# Editing a minibinder against RsbW

The target is the serine-protein kinase RsbW from Cytophagales.

Target sequence: MKYSIKVPCCKSKLKTIRSFVDDTLGQYIISDIDLNMLVLAVDEVCANLIVHADKENHLSEECIVLNILVRKNTIVFEVIDFKDHGFDFSNYQEPKLDDLIKSRRKGGLGLMLVRRIMDDVEFKTTNSLNVCRMVKKMPVVNA

Starting binder: EYVIFEDDYGRPFRKKKNMTPEEEIIFELAYRLARAMGRPDPDYISYWTIEDQRAFLRKYGILEQ

In silico complex, binder last:
């Protein structure tokens, strides 16, 4: 099954995105812990796009597309940005959590969370599209 | 007491004044987790001890057991 939402690229829409993930996956037998972790990962990626777009400011009417692809043993999230400037943490080497704590750094917490939650995270960029593809391998059963 | 801060993405949150750098990182992680989950209320995270915040993070696999 494929589910999709398109929202304006603004901070007020993060709650709509979280609700979309929650409502979509709530149709399946998924633990509250797993569901909430997936919401966290999607929220972090979408927030990254929105903050980056907000700094550009001249394209505030652009939109984000979130796709959720549900298979028997896999959930795939695709976050699509239609701007040329891409994600803020593309190709970023994520430090380990212990290293962040030791170095007393706050940067990279969002990407660290995403990579701890998801089994695979891939960023793809073309001239007109930026896609973050996140894969979680888990059993998915209809409620 | 507490102050209102913004995270890297401009999301506001409440935290105690004069936290150590370790306390700040642990609190920020716990706050982000609670906010994404919608439960517990993220504003209550600031009243938890650092031990409680770490336990919360371990329960959800953010920190190692």
């Amino acid at each position: 099954m494929k589910y999709s939402i398109k929202v304006p690229c603004c901070k007020s829409k993060l709650k709509t995105i979280r609700s979309f993930v929650d409502d979509t996956l709530g149709q399946y037998i998924i633990s509250d812990i797993d569901l909430n972790m997936l919401v966290l990962a999607v929220d972090e990626v979408c927030a990254n796009l929105i903050v980056h777009a907000d700094k550009e400011n001249h394209l505030s009417e652009e939109c984000i597309v979130l796709n959720i692809l549900v298979r028997k043993n896999t959930i795939v999230f695709e976050v699509i940005d239609f701007k040329d400037h891409g994600f803020d943490f593309s190709n970023y080497q994520e430090p380990k959590l212990d290293d962040l704590i030791k170095s007393r750094r706050k940067g990279g917490l969002g990407l660290m969370l995403v990579r701890r939650i998801m089994d695979d995270v891939e960023f793809k960029t073309t001239n007109s599209l930026n896609v973050c593809r996140m894969v979680k391998k888990m059993p998915v059963v209809n409620a | 007491e507490y102050v209102i801060f913004e995270d890297d993405y401009g999301r506001p949150f409440r935290k105690k004044k004069n936290m150590t750098p370790e306390e700040e990182i642990i609190f920020e992680l716990a706050y982000r987790l609670a906010r994404a989950m919608g439960r517990p209320d993220p504003d209550y995270i600031s009243y938890w001890t650092i031990e409680d915040q770490r336990a919360f993070l371990r329960k959800y696999g953010i920190l190692e057991q």

Nothing here is measured: every structure and every effect on binding is a model's prediction.

## Mutant 1: lysine 15 to arginine, leucine 29 to isoleucine, arginine 32 to asparagine

Problem: The template, meaning the best binder so far, is the starting design, which has no reliable pose. Do these edits improve predicted binding?

Solution: No, it worsens, and the template stays. The mutant also lacks a reliable pose, so contacts offer no explanation.

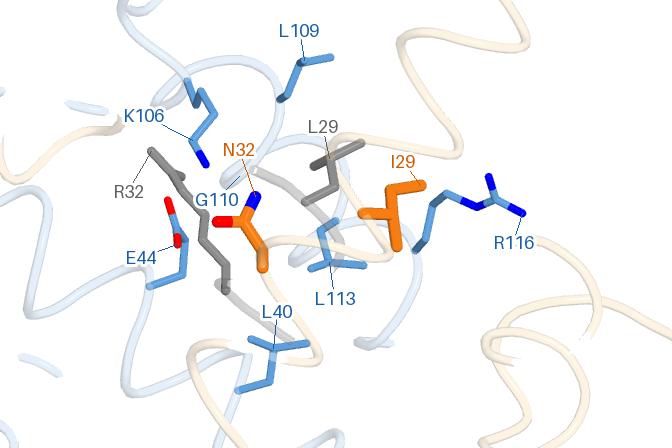
Leucine 29 to isoleucine and arginine 32 to asparagine near target Glu44, Leu109 and Leu113, with old side chains gray, new ones orange and target residues blue. Here and below, any dashes link polar atoms that lie close in one sampled model; the description keeps to bonds found in a majority of the models.

## Mutant 2: isoleucine 25 to methionine, glutamate 28 to lysine, arginine 32 to leucine

Problem: These helix 1 residues have no established contacts. Predicted gain, loss or no change?

Solution: Loss, and the edits are dropped. The pose remains uncertain, as does the cause.

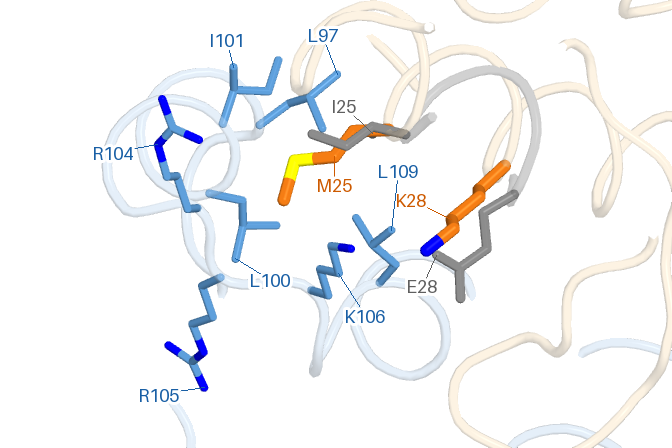
Isoleucine 25 to methionine and glutamate 28 to lysine near target Leu100, Lys106 and Leu109.

## Mutant 3: proline 21 to alanine, tyrosine 44 to arginine

Problem: Neither helical residue has a known partner. Before ordering this mutant, should we expect binding to suffer?

Solution: No, the prediction improves, and this becomes the template. A pose emerges with Ala21 against target Arg104, while Arg44 makes no lasting contact. Alanine may fit better there, though neither edit is tested alone.

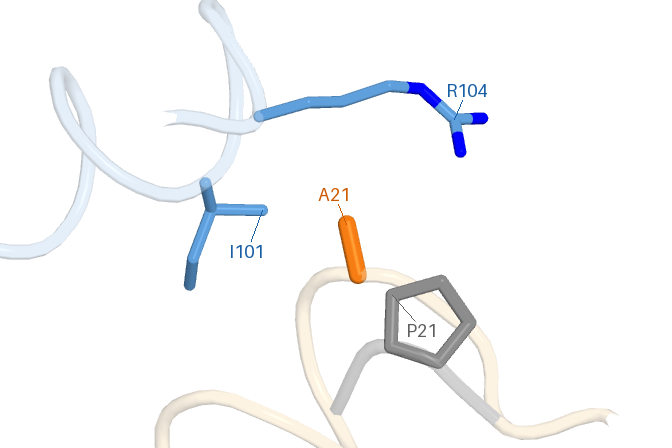
Proline 21 to alanine beside target Ile101 and Arg104.

## Mutant 4: tyrosine 9 to histidine, glutamate 28 to serine, alanine 36 to serine

Problem: The old residues touch target Ala47, Leu109 and Leu40, respectively. Do the edits hurt predicted binding?

Solution: Yes, and they are set aside. The pose becomes unreliable. Ser28 may be too short to reach target Leu109, but no edit is isolated.

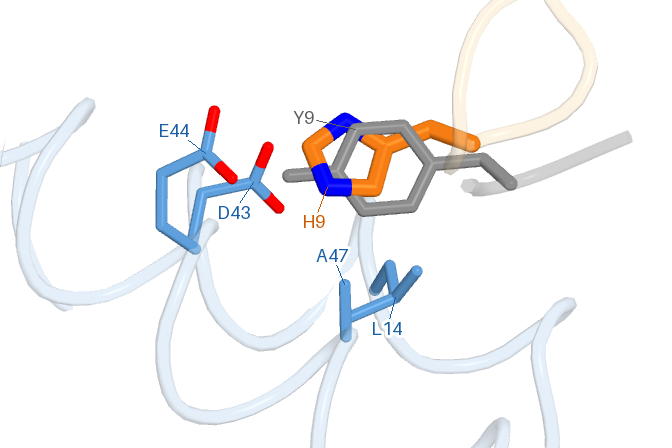
Tyrosine 9 to histidine near target Asp43, Glu44 and Ala47.

## Mutant 5: tyrosine 9 to histidine, glutamate 24 to aspartate

Problem: Tyr9 rests on target Ala47, and Glu24 forms a salt bridge with target Lys106. Is the mutant predicted to bind better?

Solution: Yes, much better, and both edits are kept. His9 hydrogen-bonds to target Arg18, and Asp24 bridges target Arg104 and Lys106. Target Arg104 also gains contacts with Ile25 and the binder's Met19 backbone. The shorter acid may draw this basic patch closer.

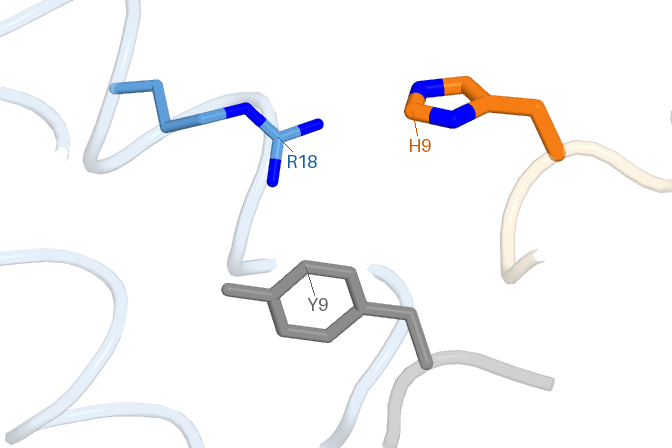
Tyrosine 9 to histidine beside target Arg18, with the old binder laid onto the new pose.

## Mutant 6: alanine 21 to proline, aspartate 24 to glutamate, methionine 37 to phenylalanine

Problem: Ala21 touches target Ile101 and Arg104, and Asp24 pairs with target Arg104 and Lys106. Met37 meets target Ile33, Asn36 and Met37. Predicted gain, loss or no change?

Solution: A large loss, so the template stands. Pro21 loses target Ile101, Glu24 loses target Arg104, and Phe37 loses target Ile33. The Met19 backbone bond also goes, suggesting a loosened grip around target Arg104.

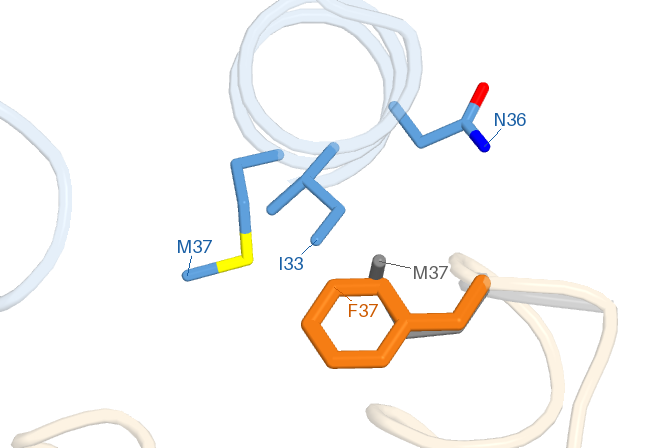
Methionine 37 to phenylalanine beside target Ile33, Asn36 and Met37.

## Mutant 7: alanine 36 to tyrosine, tyrosine 60 to phenylalanine

Problem: Ala36 touches target Leu40, and Tyr60 touches target Ile33. Would ordering this mutant mean accepting weaker predicted binding?

Solution: Yes, so neither edit is kept. Tyr36 adds packing and hydrogen bonds around target Asn36, Val39 and Asp43, and Phe60 moves to target Met37. However, Arg32 leaves target Leu109, perhaps because the bulky Tyr36 displaces helix 1.

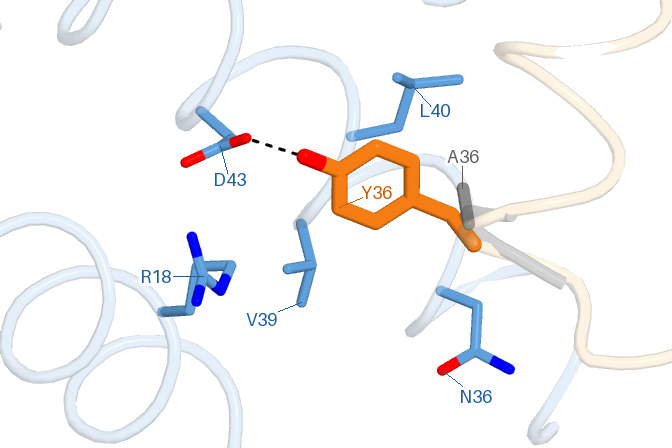
Alanine 36 to tyrosine near target Asn36, Val39, Leu40 and Asp43.

## Mutant 8: aspartate 8 to asparagine, arginine 11 to phenylalanine, glutamate 64 to aspartate

Problem: Asp8 and Arg11 have no stable partners, and Glu64 grazes target Arg116. Does predicted binding suffer?

Solution: No, it improves, and all three edits carry forward. Asn8 meets target Val51, Phe11 lies against target Arg18, and Asp64 forms a salt bridge with target Arg116. An aromatic ring plausibly suits an arginine neighbor better than another positive charge does.

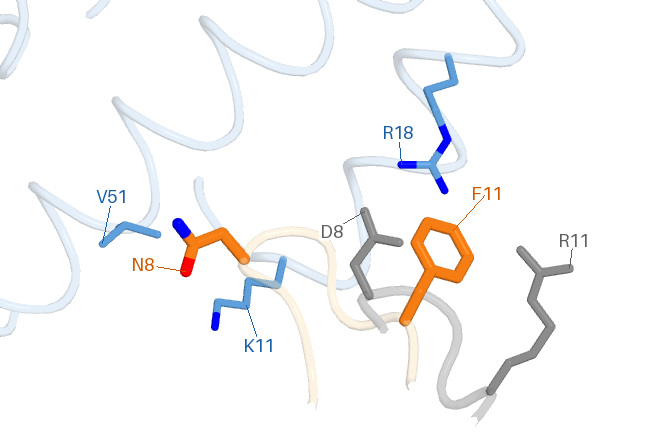
Aspartate 8 to asparagine and arginine 11 to phenylalanine near target Arg18 and Val51, with the old binder laid onto the new pose.

## Mutant 9: isoleucine 25 to threonine, isoleucine 26 to glutamate, leucine 33 to serine

Problem: Ile25 nestles among target Leu100, Ile101, Arg104 and Leu109. Ile26 touches target Leu97, and Leu33 touches target Met37. Is better binding predicted?

Solution: No, it is far worse, and the edits are discarded. No dependable pose remains, probably because polar side chains suit this greasy surface poorly.

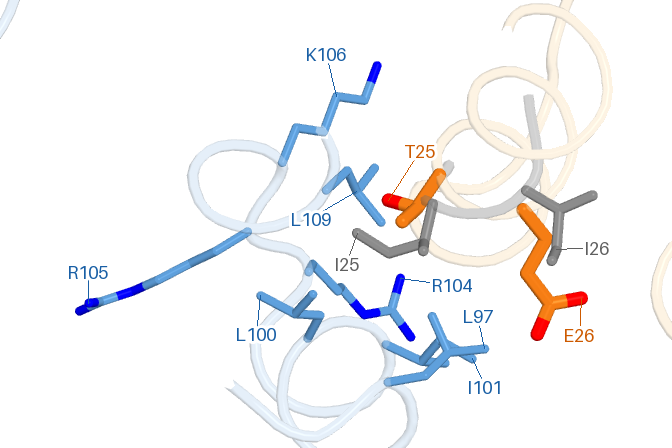
Isoleucine 25 to threonine and isoleucine 26 to glutamate near target Leu97, Leu100 and Ile101.

## Mutant 10: histidine 9 to threonine, isoleucine 62 to glutamate

Problem: His9 touches target Leu14 and Ala47 and hydrogen-bonds to target Asp43. Ile62 rests on target Leu113. Predicted gain, loss or no change?

Solution: Loss, leaving the template unchanged. The pose shifts: Thr9 keeps only target Leu14, and Glu62 trades target Leu113 for Ile33 and Arg116. Losing histidine's polar reach and a hydrophobic contact may both matter.

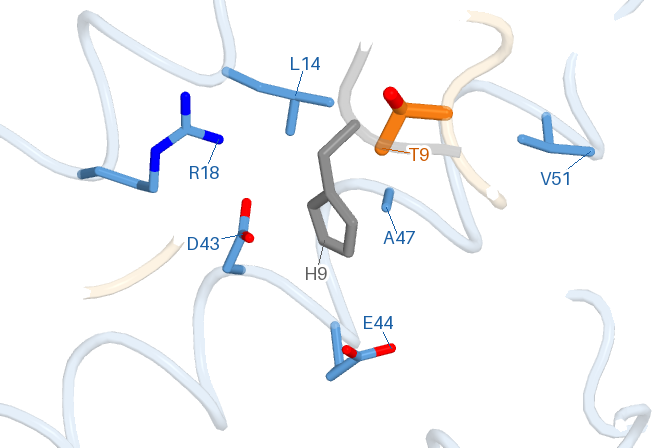
Histidine 9 to threonine near target Leu14, Asp43 and Ala47.

## Mutant 11: alanine 21 to leucine, alanine 36 to serine

Problem: Ala21 sits against target Ile101 and Arg104, and Ala36 against target Leu40. Before ordering, should we expect harm to binding?

Solution: Yes, predicted binding drops sharply, and the mutant is rejected. Its pose is uncertain. Leucine may overcrowd position 21, though the serine edit accompanies it.

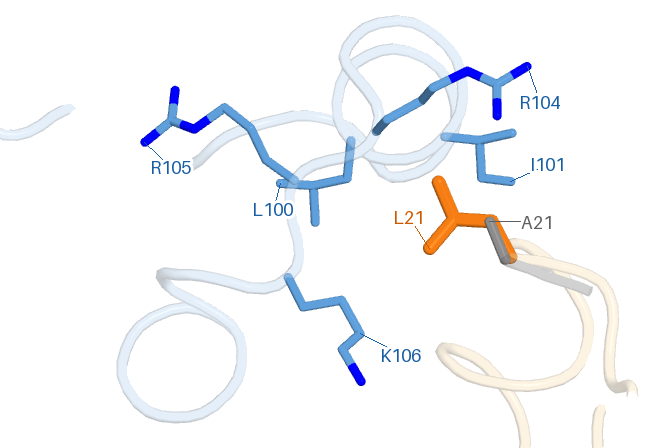
Alanine 21 to leucine near target Ile101 and Arg104.

## Mutant 12: isoleucine 25 to leucine, leucine 63 to isoleucine, aspartate 64 to proline

Problem: Ile25 contacts target Leu100, Ile101, Arg104 and Leu109. Leu63 touches target Leu97, and Asp64 pairs with target Arg116. Do the edits hurt predicted binding?

Solution: Yes, badly, and the template stays. The model finds no convincing pose. Proline cannot form the salt bridge, and altered branching may spoil the hydrophobic fit.

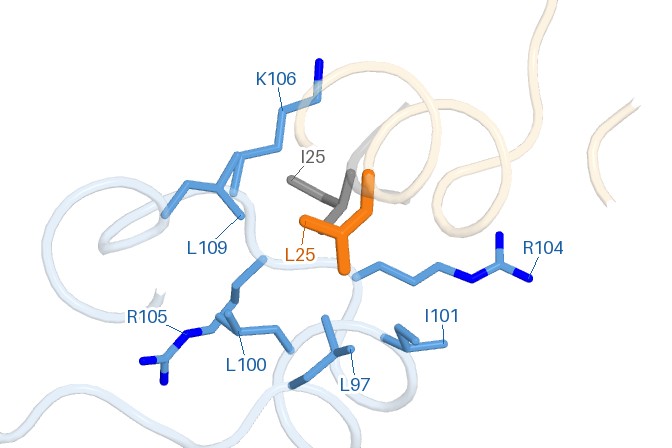
Isoleucine 25 to leucine near target Leu100, Ile101 and Leu109.

## Mutant 13: leucine 29 to tyrosine, isoleucine 62 to leucine

Problem: Leu29 lies against target Leu109, Met112 and Leu113, and Ile62 shares that last partner. Does predicted binding rise?

Solution: No, it falls steeply, and both edits are dropped. The pose is unreliable, perhaps because tyrosine is too large and polar for this patch.

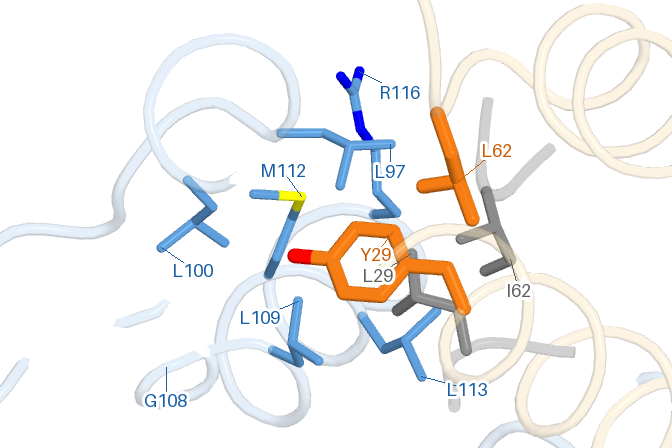
Leucine 29 to tyrosine and isoleucine 62 to leucine near target Leu109, Met112 and Leu113.

## Mutant 14: glutamate 1 to glutamine, phenylalanine 13 to tyrosine, proline 40 to lysine

Problem: None of these residues touches the target consistently. Predicted gain, loss or no change?

Solution: Gain, giving a new template. The replacements make no steady contact either. Elsewhere, His9 hydrogen-bonds to target Arg18 and Met37 reaches target Asn36, while some packing by Asn8, His9 and Phe11 disappears. These contacts do not clearly explain the gain.

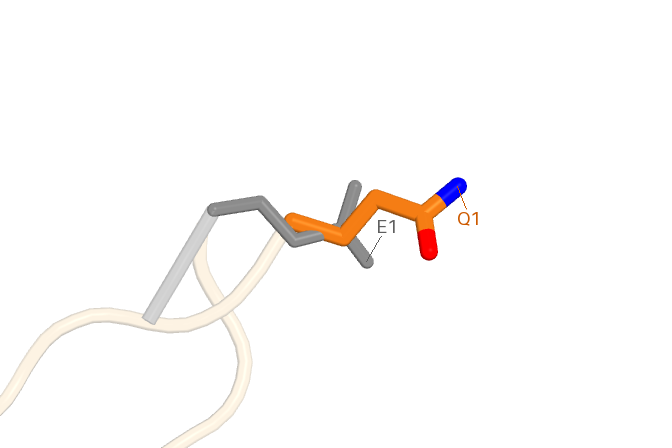
Glutamate 1 to glutamine, with no target residue near enough to draw.

## Mutant 15: leucine 29 to tyrosine, alanine 36 to valine, leucine 63 to tryptophan

Problem: Leu29 contacts target Leu109, Met112 and Leu113, and Ala36 touches target Leu40. Leu63 brushes target Leu97, Met112 and Arg116. If we order this, is binding expected to suffer?

Solution: Yes, severely, so the template holds. No trustworthy pose survives. All three edits add bulk, and Tyr29 again accompanies a large loss, suggesting crowding.

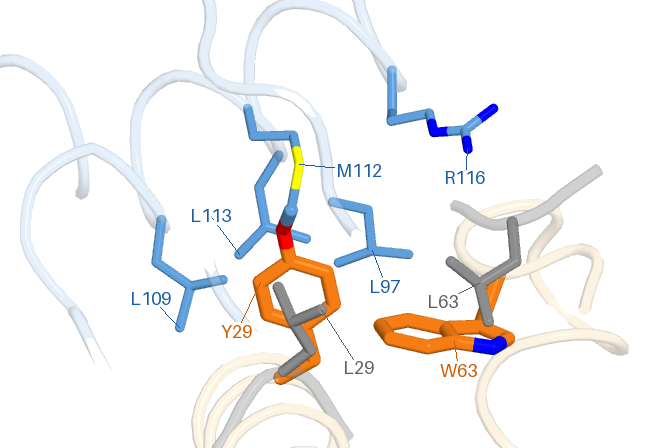
Leucine 29 to tyrosine and leucine 63 to tryptophan near target Leu97, Met112 and Leu113.

## Mutant 16: proline 12 to serine, alanine 36 to serine

Problem: Pro12 has no regular partner, and Ala36 touches target Leu40. Is predicted binding harmed?

Solution: No, it improves, and both edits are kept. Ser36 retains target Leu40, while Ser12 makes no steady contact. Asn8 regains target Val51, and His9 now hydrogen-bonds to target Glu44 and, through backbone, Arg18. Removing proline may let the neighboring loop settle. The result also suggests that Ser36 was not the main liability in mutants 4 and 11.

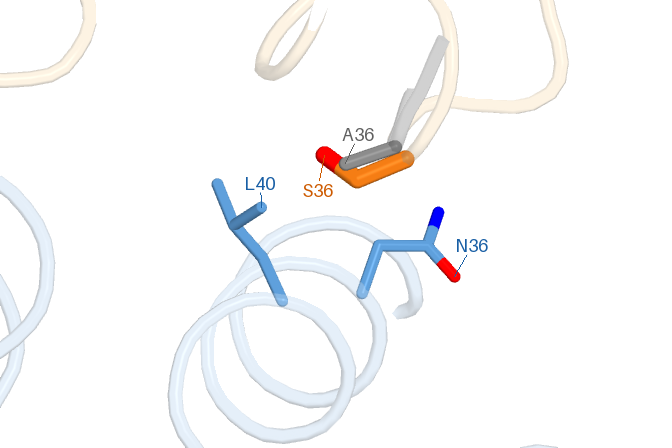
Alanine 36 to serine beside target Asn36 and Leu40.

## Mutant 17: alanine 21 to glutamate, isoleucine 62 to histidine

Problem: Ala21 touches target Ile101 and Arg104, and Ile62 touches target Leu113. Does the mutant bind better in the model?

Solution: No, far worse, and it is discarded. Its pose is uncertain. Glutamate may be too large for position 21, and histidine too polar for position 62.

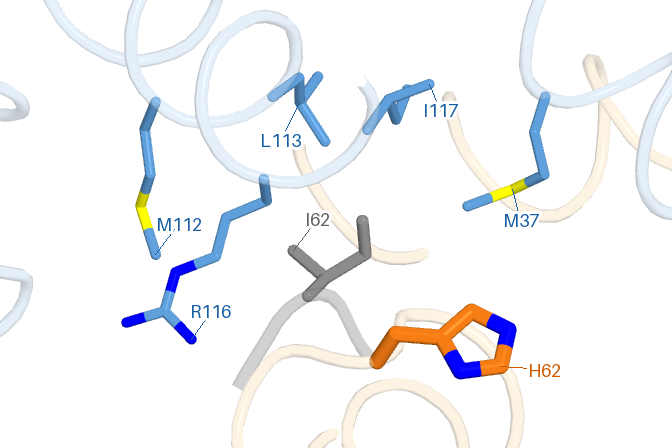
Isoleucine 62 to histidine near target Leu113 and Arg116, with the mutant laid onto the template's pose.

## Mutant 18: histidine 9 to valine, serine 36 to valine, glycine 61 to serine

Problem: His9 hydrogen-bonds to target Arg18 and Glu44 and rests on target Asp43 and Ala47. Ser36 touches target Leu40, and Gly61 grazes target Arg116. Predicted gain, loss or no change?

Solution: A large loss, and the template stays. Val9 touches only target Leu14, Val36 spreads onto target Arg18, Val39 and Asp43, and Ser61 changes little. The extra packing probably cannot replace histidine's hydrogen bonds.

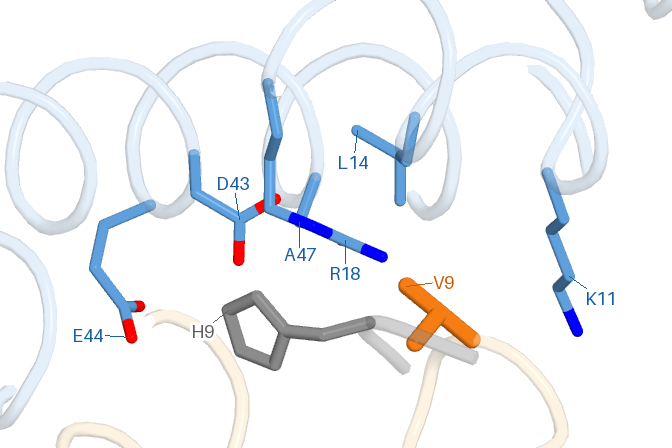
Histidine 9 to valine near target Leu14, Arg18 and Glu44.

## What this target wants

Mutant 16 is the best design overall, with a confidently modelled interface and far better predicted binding than the start.

Final binder: QYVIFEDNHGFSYRKKKNMTAEEDIIFELAYRLARSMGRKDPDRISYWTIEDQRAFLRKYGILDQ

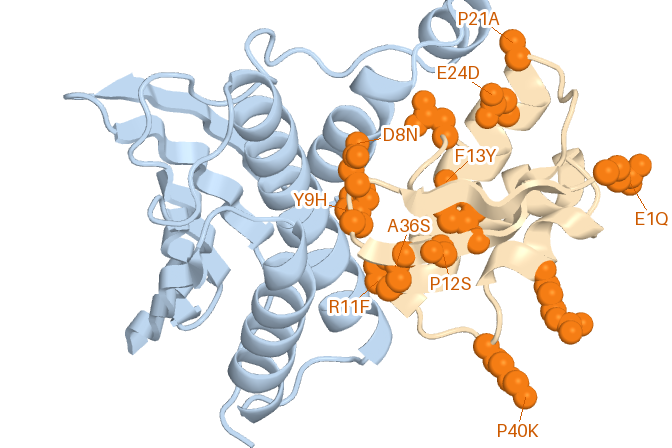
The whole final complex, with the target pale blue, the binder pale orange and side chains that differ from the start as orange spheres.

The predictions favor an aliphatic core. Binder Ile25, Ile26, Leu29, Ile62 and Leu63 cover target Leu97, Leu100, Ile101, Leu109, Met112 and Leu113. Binder Leu33 and Met37 extend the hydrophobic face to target Met37 and Ile33.

Around that core, they favor complementary charges: binder Asp24 for target Arg104 and Lys106, Asp64 for target Arg116, Arg32 for target Glu44, and Arg35 for target Asp43. Histidine at binder position 9 supplies hydrogen bonds to target Arg18 and Glu44, with Phe11 alongside that arginine. Small side chains suit the binder at 21 (alanine) and 36 (serine or alanine).

Because every mutant combines edits, the warnings are inferences. The predictions disfavor polar residues in the core, tyrosine at 29, added bulk at 21 or 36, and threonine or valine in place of His9.